# A nanobody against a DUF2283 domain-containing protein

The target is a DUF2283 domain-containing protein from the Bacteroidota/Chlorobiota group.

Target sequence: MKFNYDKETDALYINFIDEPGVDSFEMAPDYIVDVDATGRVLGLEVLNVKKKFNFDSIIFNSLPVKDVQFVGQPI

Starting nanobody, numbered sequentially rather than by an antibody scheme: QVQLVESGGGLVQAGGSLRLSCAASGSTVSISDSGWYRQAPGKQRELVAAITSSGSIYYADSVKGRFTLSRDNAKNTVYLQMNSLKPEDTAVYYCNVKSLFRYWGQGTQVTVSS

Modelled complex:
């Protein structure tokens, strides 16, 4: 699973499944879903992230990850 | 809004080559997640080549070793180099790009004659 933040647009993309996409739609204001040809959800784009979420910390509770990597520019 | 314009299609003899271009324009454009699809008459649209937001590259089995996906980020342009073309490669070729939404071009016709 990959998180990509764009400082220019204040947008967060969460990629759940690493497959080619074919369509997208706004499921709610500022929430845009990307889907493949079978309708499977590949990822979620969230806009106006700084207004919605606190980025001071991220808490993982029982998340089954083996490794966490920060790539590109530091937060 | 993102607009996509495909070009480089046309008529070519079997064994020939073409290079398709997909130029993206608009505010805050990104081509990091992009791909090429094709549709022949009476068939479903199929994946040809794509690069995902995670950087994985996909090719359809029918085009592996013959087609190469590439990008020029300075020009916001996605390319498809098509070599060793076959009559079964005849189709309308579409590009798509995920910027905010997933956008599609209008398509460019590729016709490969025997």
């Amino acid at each position: 699973m990959k998180f990509n933040y764009d400082k220019e647009t204040d947008a967060l993309y969460i990629n759940f499944i690493d497959e080619p996409g074919v369509d997208s739609f706004e499921m709610a204001p500022d929430y845009i879903v990307d889907v493949d040809a079978t309708g499977r959800v590949l990822g979620l784009e969230v806009l106006n992230v700084k207004k919605k979420f606190n980025f001071d910390s991220i808490i993982f509770n029982s998340l089954p990850v083996k490794d966490v990597q920060f790539v590109g520019q530091p937060i | 809004q993102v607009q996509l314009v495909e070009s480089g299609g046309g008529l070519v003899q079997a064994g020939g080559s073409l290079r398709l271009s997909c130029a993206a324009s608009g505010s805050t454009v990104s081509i990091s997640d992009s791909g090429w699809y094709r549709q022949a008459p009476g068939k479903q649209r199929e994946l040809v080549a794509a690069i995902t937001s995670s950087g994985s590259i996909y090719y359809a089995d029918s085009v592996k070793g013959r087609f190469t996906l590439s990008r020029d980020n300075a020009k916001n342009t996605v390319y498809l180099q098509m070599n060793s073309l076959k009559p079964e490669d005849t189709a309308v070729y579409y590009c798509n790009v995920k910027s905010l939404f997933r956008y599609w071009g209008q398509g460019t016709q590729v016709t490969v004659s025997s």

Every structure and binding effect described here is calculated, not measured.

## The CDR3 and CDR2 loops

What does F to R at position 101, in CDR3, do? The nanobody is predicted to bind far more weakly. The original ring rests against the target's F25, E26 and I32, so lost hydrophobic contact may matter, but the variant has no reliable placement to confirm this.

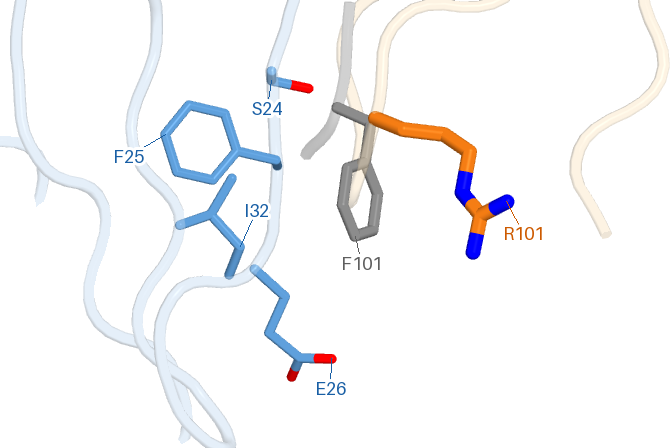
F to R at position 101 (old side chain gray, new orange) appears beside target F25, E26 and I32 (blue). Here and below, any dashes link polar atoms that lie close in one sampled model; the discussion ignores those that don't recur across predictions.

How does T to I at position 52, in CDR2, fare? It is predicted to impair binding. The threonine hydrogen-bonds to target D18 and touches E19 and P20. Isoleucine lacks the hydroxyl, a plausible cause, though its own position is uncertain.

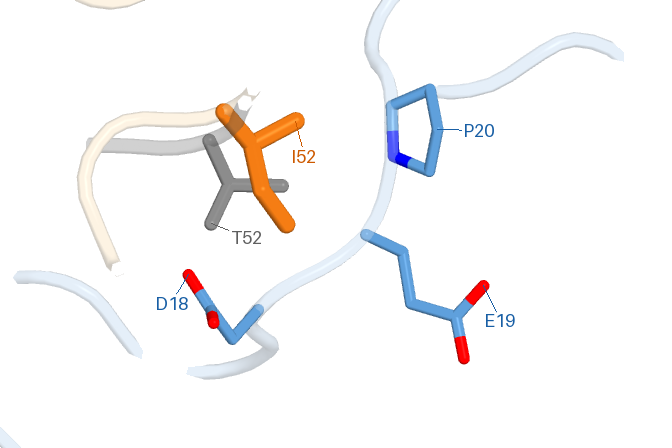
T to I at position 52, with target D18, E19 and P20.

What about Y to W at position 58 with R to H at position 102? Predicted binding is much worse. Binder Y58 hydrogen-bonds to the target's D18 backbone, while binder R102 lies along target G21 to S24 and forms a salt bridge with D34. Shorter, mostly neutral histidine probably cannot replace that bridge, but no dependable complex emerges and either mutation could be responsible.

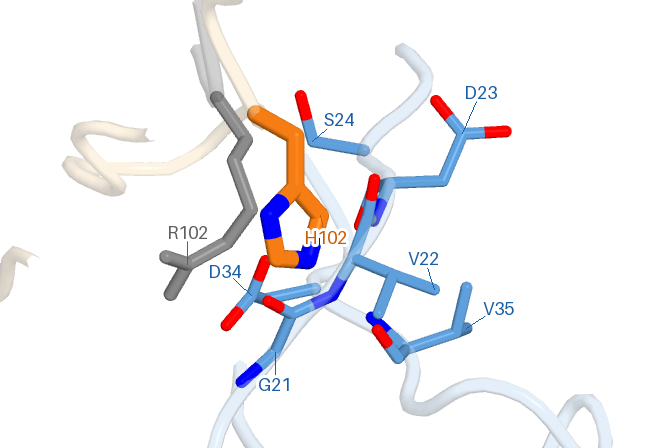
R to H at position 102, overlaid on the baseline pose, with target G21 to S24 and D34.

What follows from S to H at position 53 and N to P at position 96? The pair is predicted to impair binding severely, leaving the docking unresolved. Binder S53 only grazes the target, whereas N96 hydrogen-bonds to the target's G21 backbone. Proline cannot donate that bond and may distort the base of CDR3.

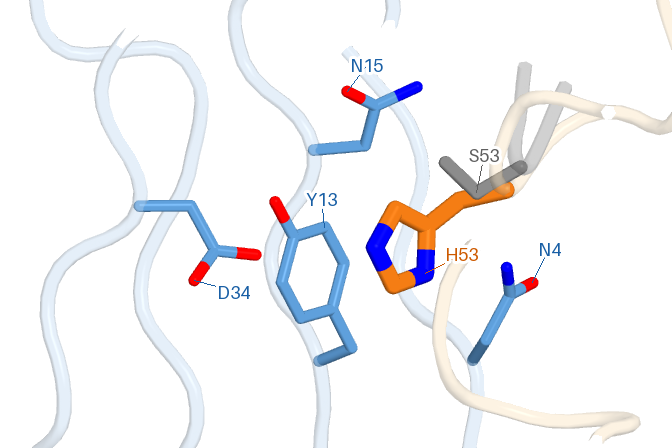
S to H at position 53, with target Y13 and N15.

And T to I at position 52, S to D at 56, Y to F at 58 and F to I at 101? This variant is predicted to bind much more weakly, with no trustworthy pose. The first three mutations remove hydroxyls that bond to target D18, and the new aspartate may repel it. Individual effects cannot be separated.

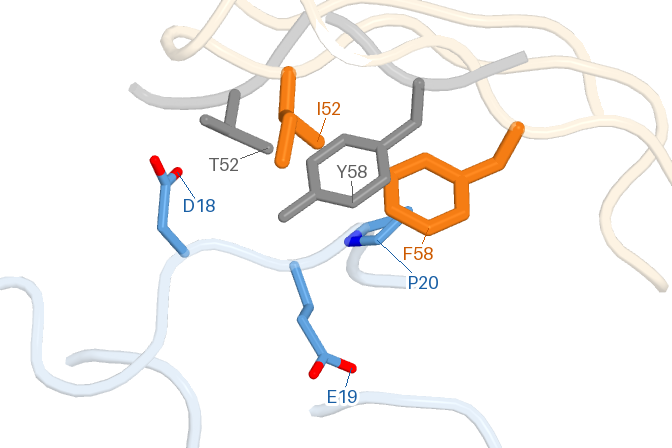
T to I at position 52 and Y to F at 58, with target D18 to P20.

## Position 58 and the middle of CDR3

What happens with Y to F at position 58 and L to Q at position 100? The design is predicted to bind better and becomes the baseline. Binder F58 gives up the bond to the target's D18 backbone but lies against E19 and P20. Binder Q100 leaves target I32 and stays with E45 and L47, where a polar side chain may suit the nearby acid. Neither mutation can claim the gain alone.

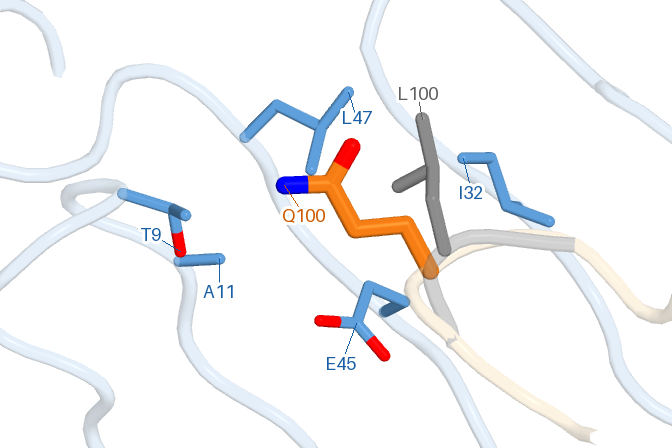
L to Q at position 100, with target I32, E45 and L47.

How does F to R at position 101 behave on this baseline? It is predicted to improve binding, and it is kept. The arginine retains the ring's contact with target I32 and turns contact with E26 into a salt bridge, a likely benefit. The same mutation fares badly in the first trial, so its value evidently depends on the rest of the nanobody.

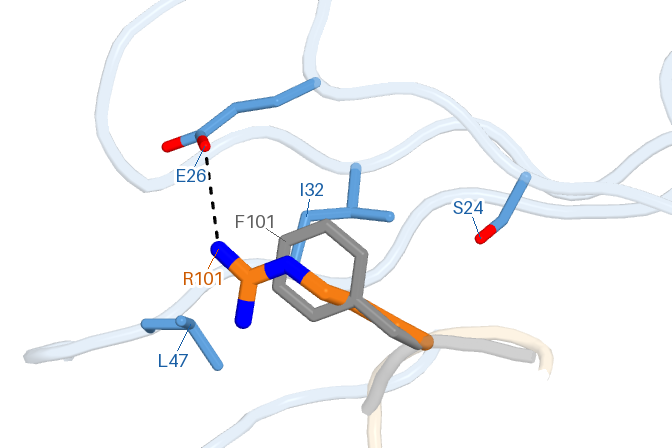
F to R at position 101, with target E26 and I32.

## CDR1 and the neighboring loops

What does D to E at position 33, in CDR1, bring? Binding is predicted to be far weaker. The aspartate already sits near the like charge of target D34. A longer acid might worsen the repulsion, but the variant cannot be placed with confidence.

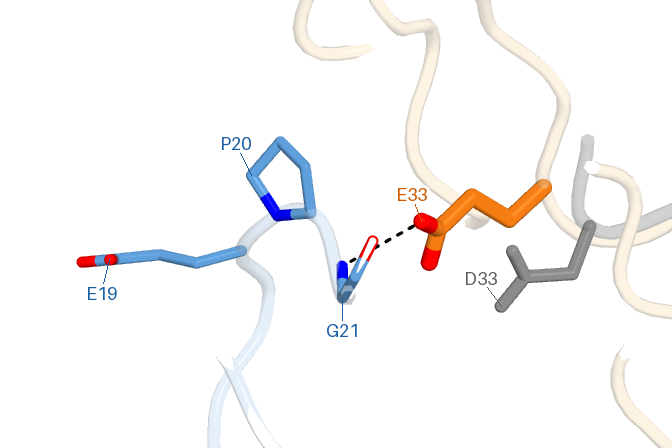
D to E at position 33, with target E19, P20 and G21.

What if D to E at position 33 comes with S to A at 34, S to T at 56 and S to M at 99? The nanobody is predicted to bind more tightly, and all four carry forward. Binder E33 remains near target D34, so a longer acid is not always harmful. Binder T56 preserves the hydrogen bond to target D18, while positions 34 and 99 make no consistent contact before or after. Elsewhere, binder N96 and R102 gain bonds to the target's V22 and G21 backbone, respectively. Subtle loop reshaping may be involved, but the contacts single out no mutation.

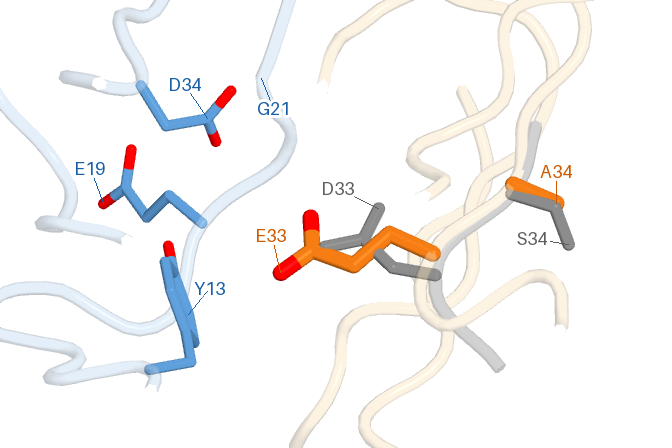
D to E at position 33 and S to A at 34, with target Y13, E19, G21 and D34.

## CDR2 and its surroundings

How do S to A at position 53 and F to N at position 58 compare? They are predicted to impair binding sharply. Position 53 still only brushes the target. Binder N58 reaches target P20 but loses E19, suggesting that a small amide covers this loop less well than a ring.

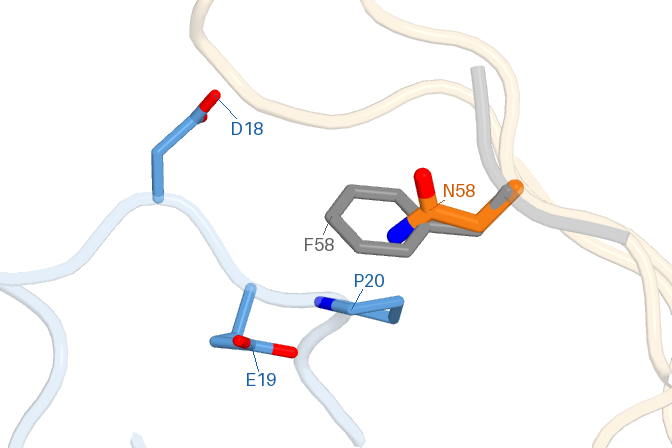
F to N at position 58, with target D18, E19 and P20.

What about S to A at position 53 with S to G at position 54? The design is predicted to bind worse. Binder A53 stays marginal, while position 54 trades contact with target K2 for a backbone hydrogen bond to D18. Glycine may loosen the loop, although the contacts give no clear explanation.

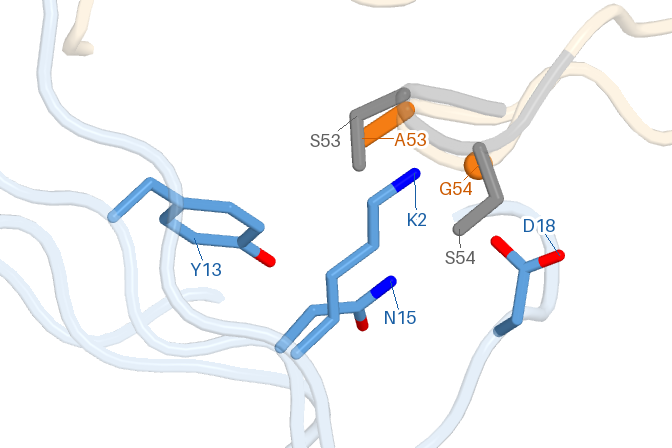
S to A at position 53 and S to G at 54, with target K2, Y13, N15 and D18.

What is the effect of F to I at position 58? Predicted binding becomes much weaker, and no convincing pose remains. Both side chains are hydrophobic, so this isolated mutation suggests that the flat ring's fit against target E19 and P20 matters.

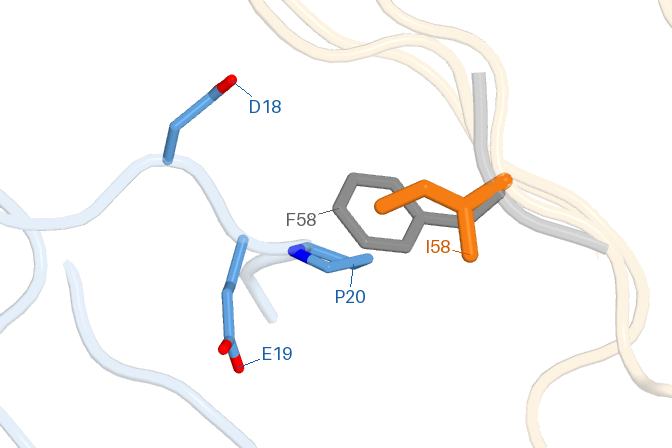
F to I at position 58, overlaid on the baseline pose, with target D18 to P20.

How about S to D at position 54, N to Y at 96, K to W at 98 and Q to W at 100? The set is predicted to bind far worse, with no settled docking. Tryptophan cannot form binder K98's salt bridge to target E45. Three large rings may also crowd CDR3, and the aspartate adds negative charge near target D18.

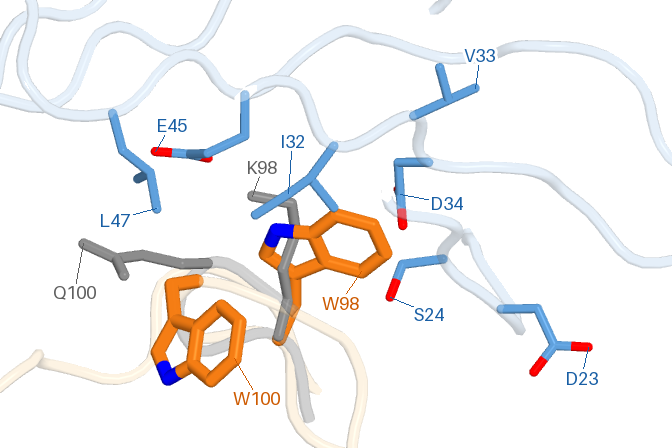
K to W at position 98 and Q to W at 100, overlaid on the baseline pose, with target I32, D34, E45 and L47.

What does S to Y at position 54 do? Predicted binding is essentially unchanged, so the baseline stands. Where serine touches target K2, tyrosine hydrogen-bonds to the backbone of M1, K2 and N15 and also meets D18. Extra contacts need not bring a net gain.

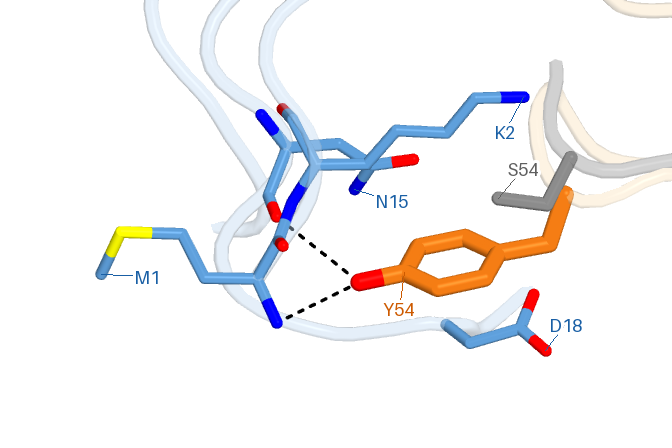
S to Y at position 54, with target M1, K2, N15 and D18.

What comes of S to D at position 54, F to Y at 58, Q to G at 100 and R to L at 101? They are predicted to impair binding greatly, and the placement is uncertain. Leucine cannot keep the salt bridge to target E26, and glycine has no side chain to offer E45 and L47. The CDR2 mutations may also contribute.

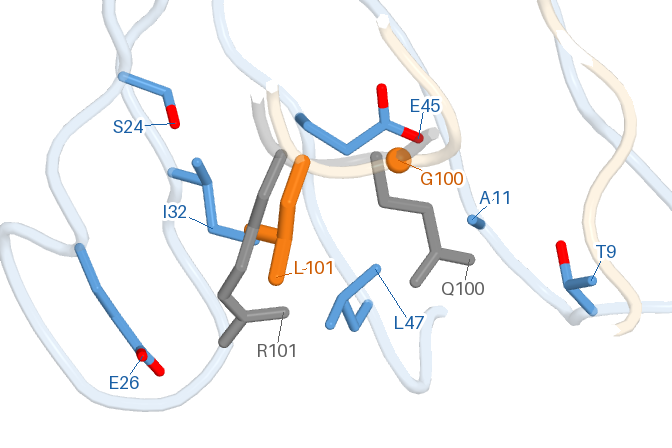
Q to G at position 100 and R to L at 101, overlaid on the baseline pose, with target E26, I32, E45 and L47.

## CDR1, CDR2 and CDR3

How does V to L at position 29 fare? It is predicted to bind about as well as the baseline and is not kept. The longer leucine turns a glancing touch on target T9 into a real contact, apparently one of little value.

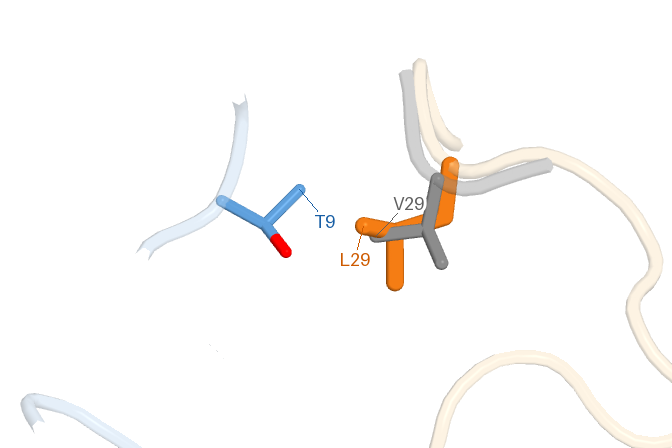
V to L at position 29, with target T9.

And S to W at position 54 with R to N at position 102? The nanobody is predicted to bind much more weakly. Binder W54 extends from target K2 to M1 and D18. Binder N102 retains V22 and D23 but loses the bonds to target G21 and S24 and the salt bridge to D34, which binder K98 picks up. Since position 54 tolerates tyrosine, losing the arginine is the likelier cause, though it is not tested alone.

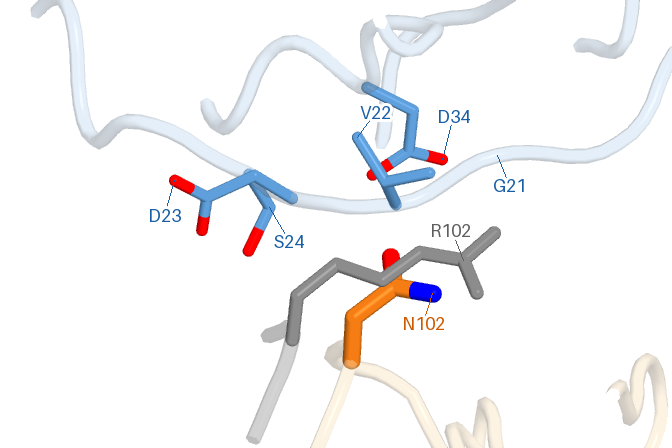
R to N at position 102, with target G21 to S24 and D34.

## What the target wants

The best design comes from the ninth trial. It has a confidently modelled interface and is predicted to bind far more tightly than the start.

Final sequence: QVQLVESGGGLVQAGGSLRLSCAASGSTVSISEAGWYRQAPGKQRELVAAITSSGTIFYADSVKGRFTLSRDNAKNTVYLQMNSLKPEDTAVYYCNVKMQRRYWGQGTQVTVSS

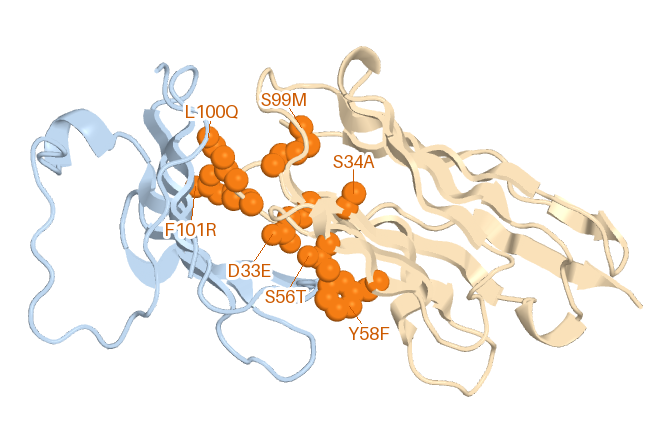
The final complex shows the target in pale blue, the nanobody in pale orange and its mutated side chains as orange spheres.

The predictions favor long, positive CDR3 side chains facing the target's acids: binder K98 to E45, R102 to D34 and, in the final background, R101 to E26. Binder Q100 sits beside target E45 and L47, while binder Y37, N96, R102 and W104 hydrogen-bond along the target backbone around G21 to S24.

In CDR2, they favor small hydroxyl side chains at positions 52 and 56 for target D18, and phenylalanine at 58 against E19 and P20. Added bulk at binder positions 29 and 54 brings no predicted benefit.

They argue against removing the CDR3 charges, the hydroxyl at 52 or the ring at 58, although the CDR3 evidence comes largely from combined mutations. They also caution against judging a mutation in only one background, as positions 33 and 101 show.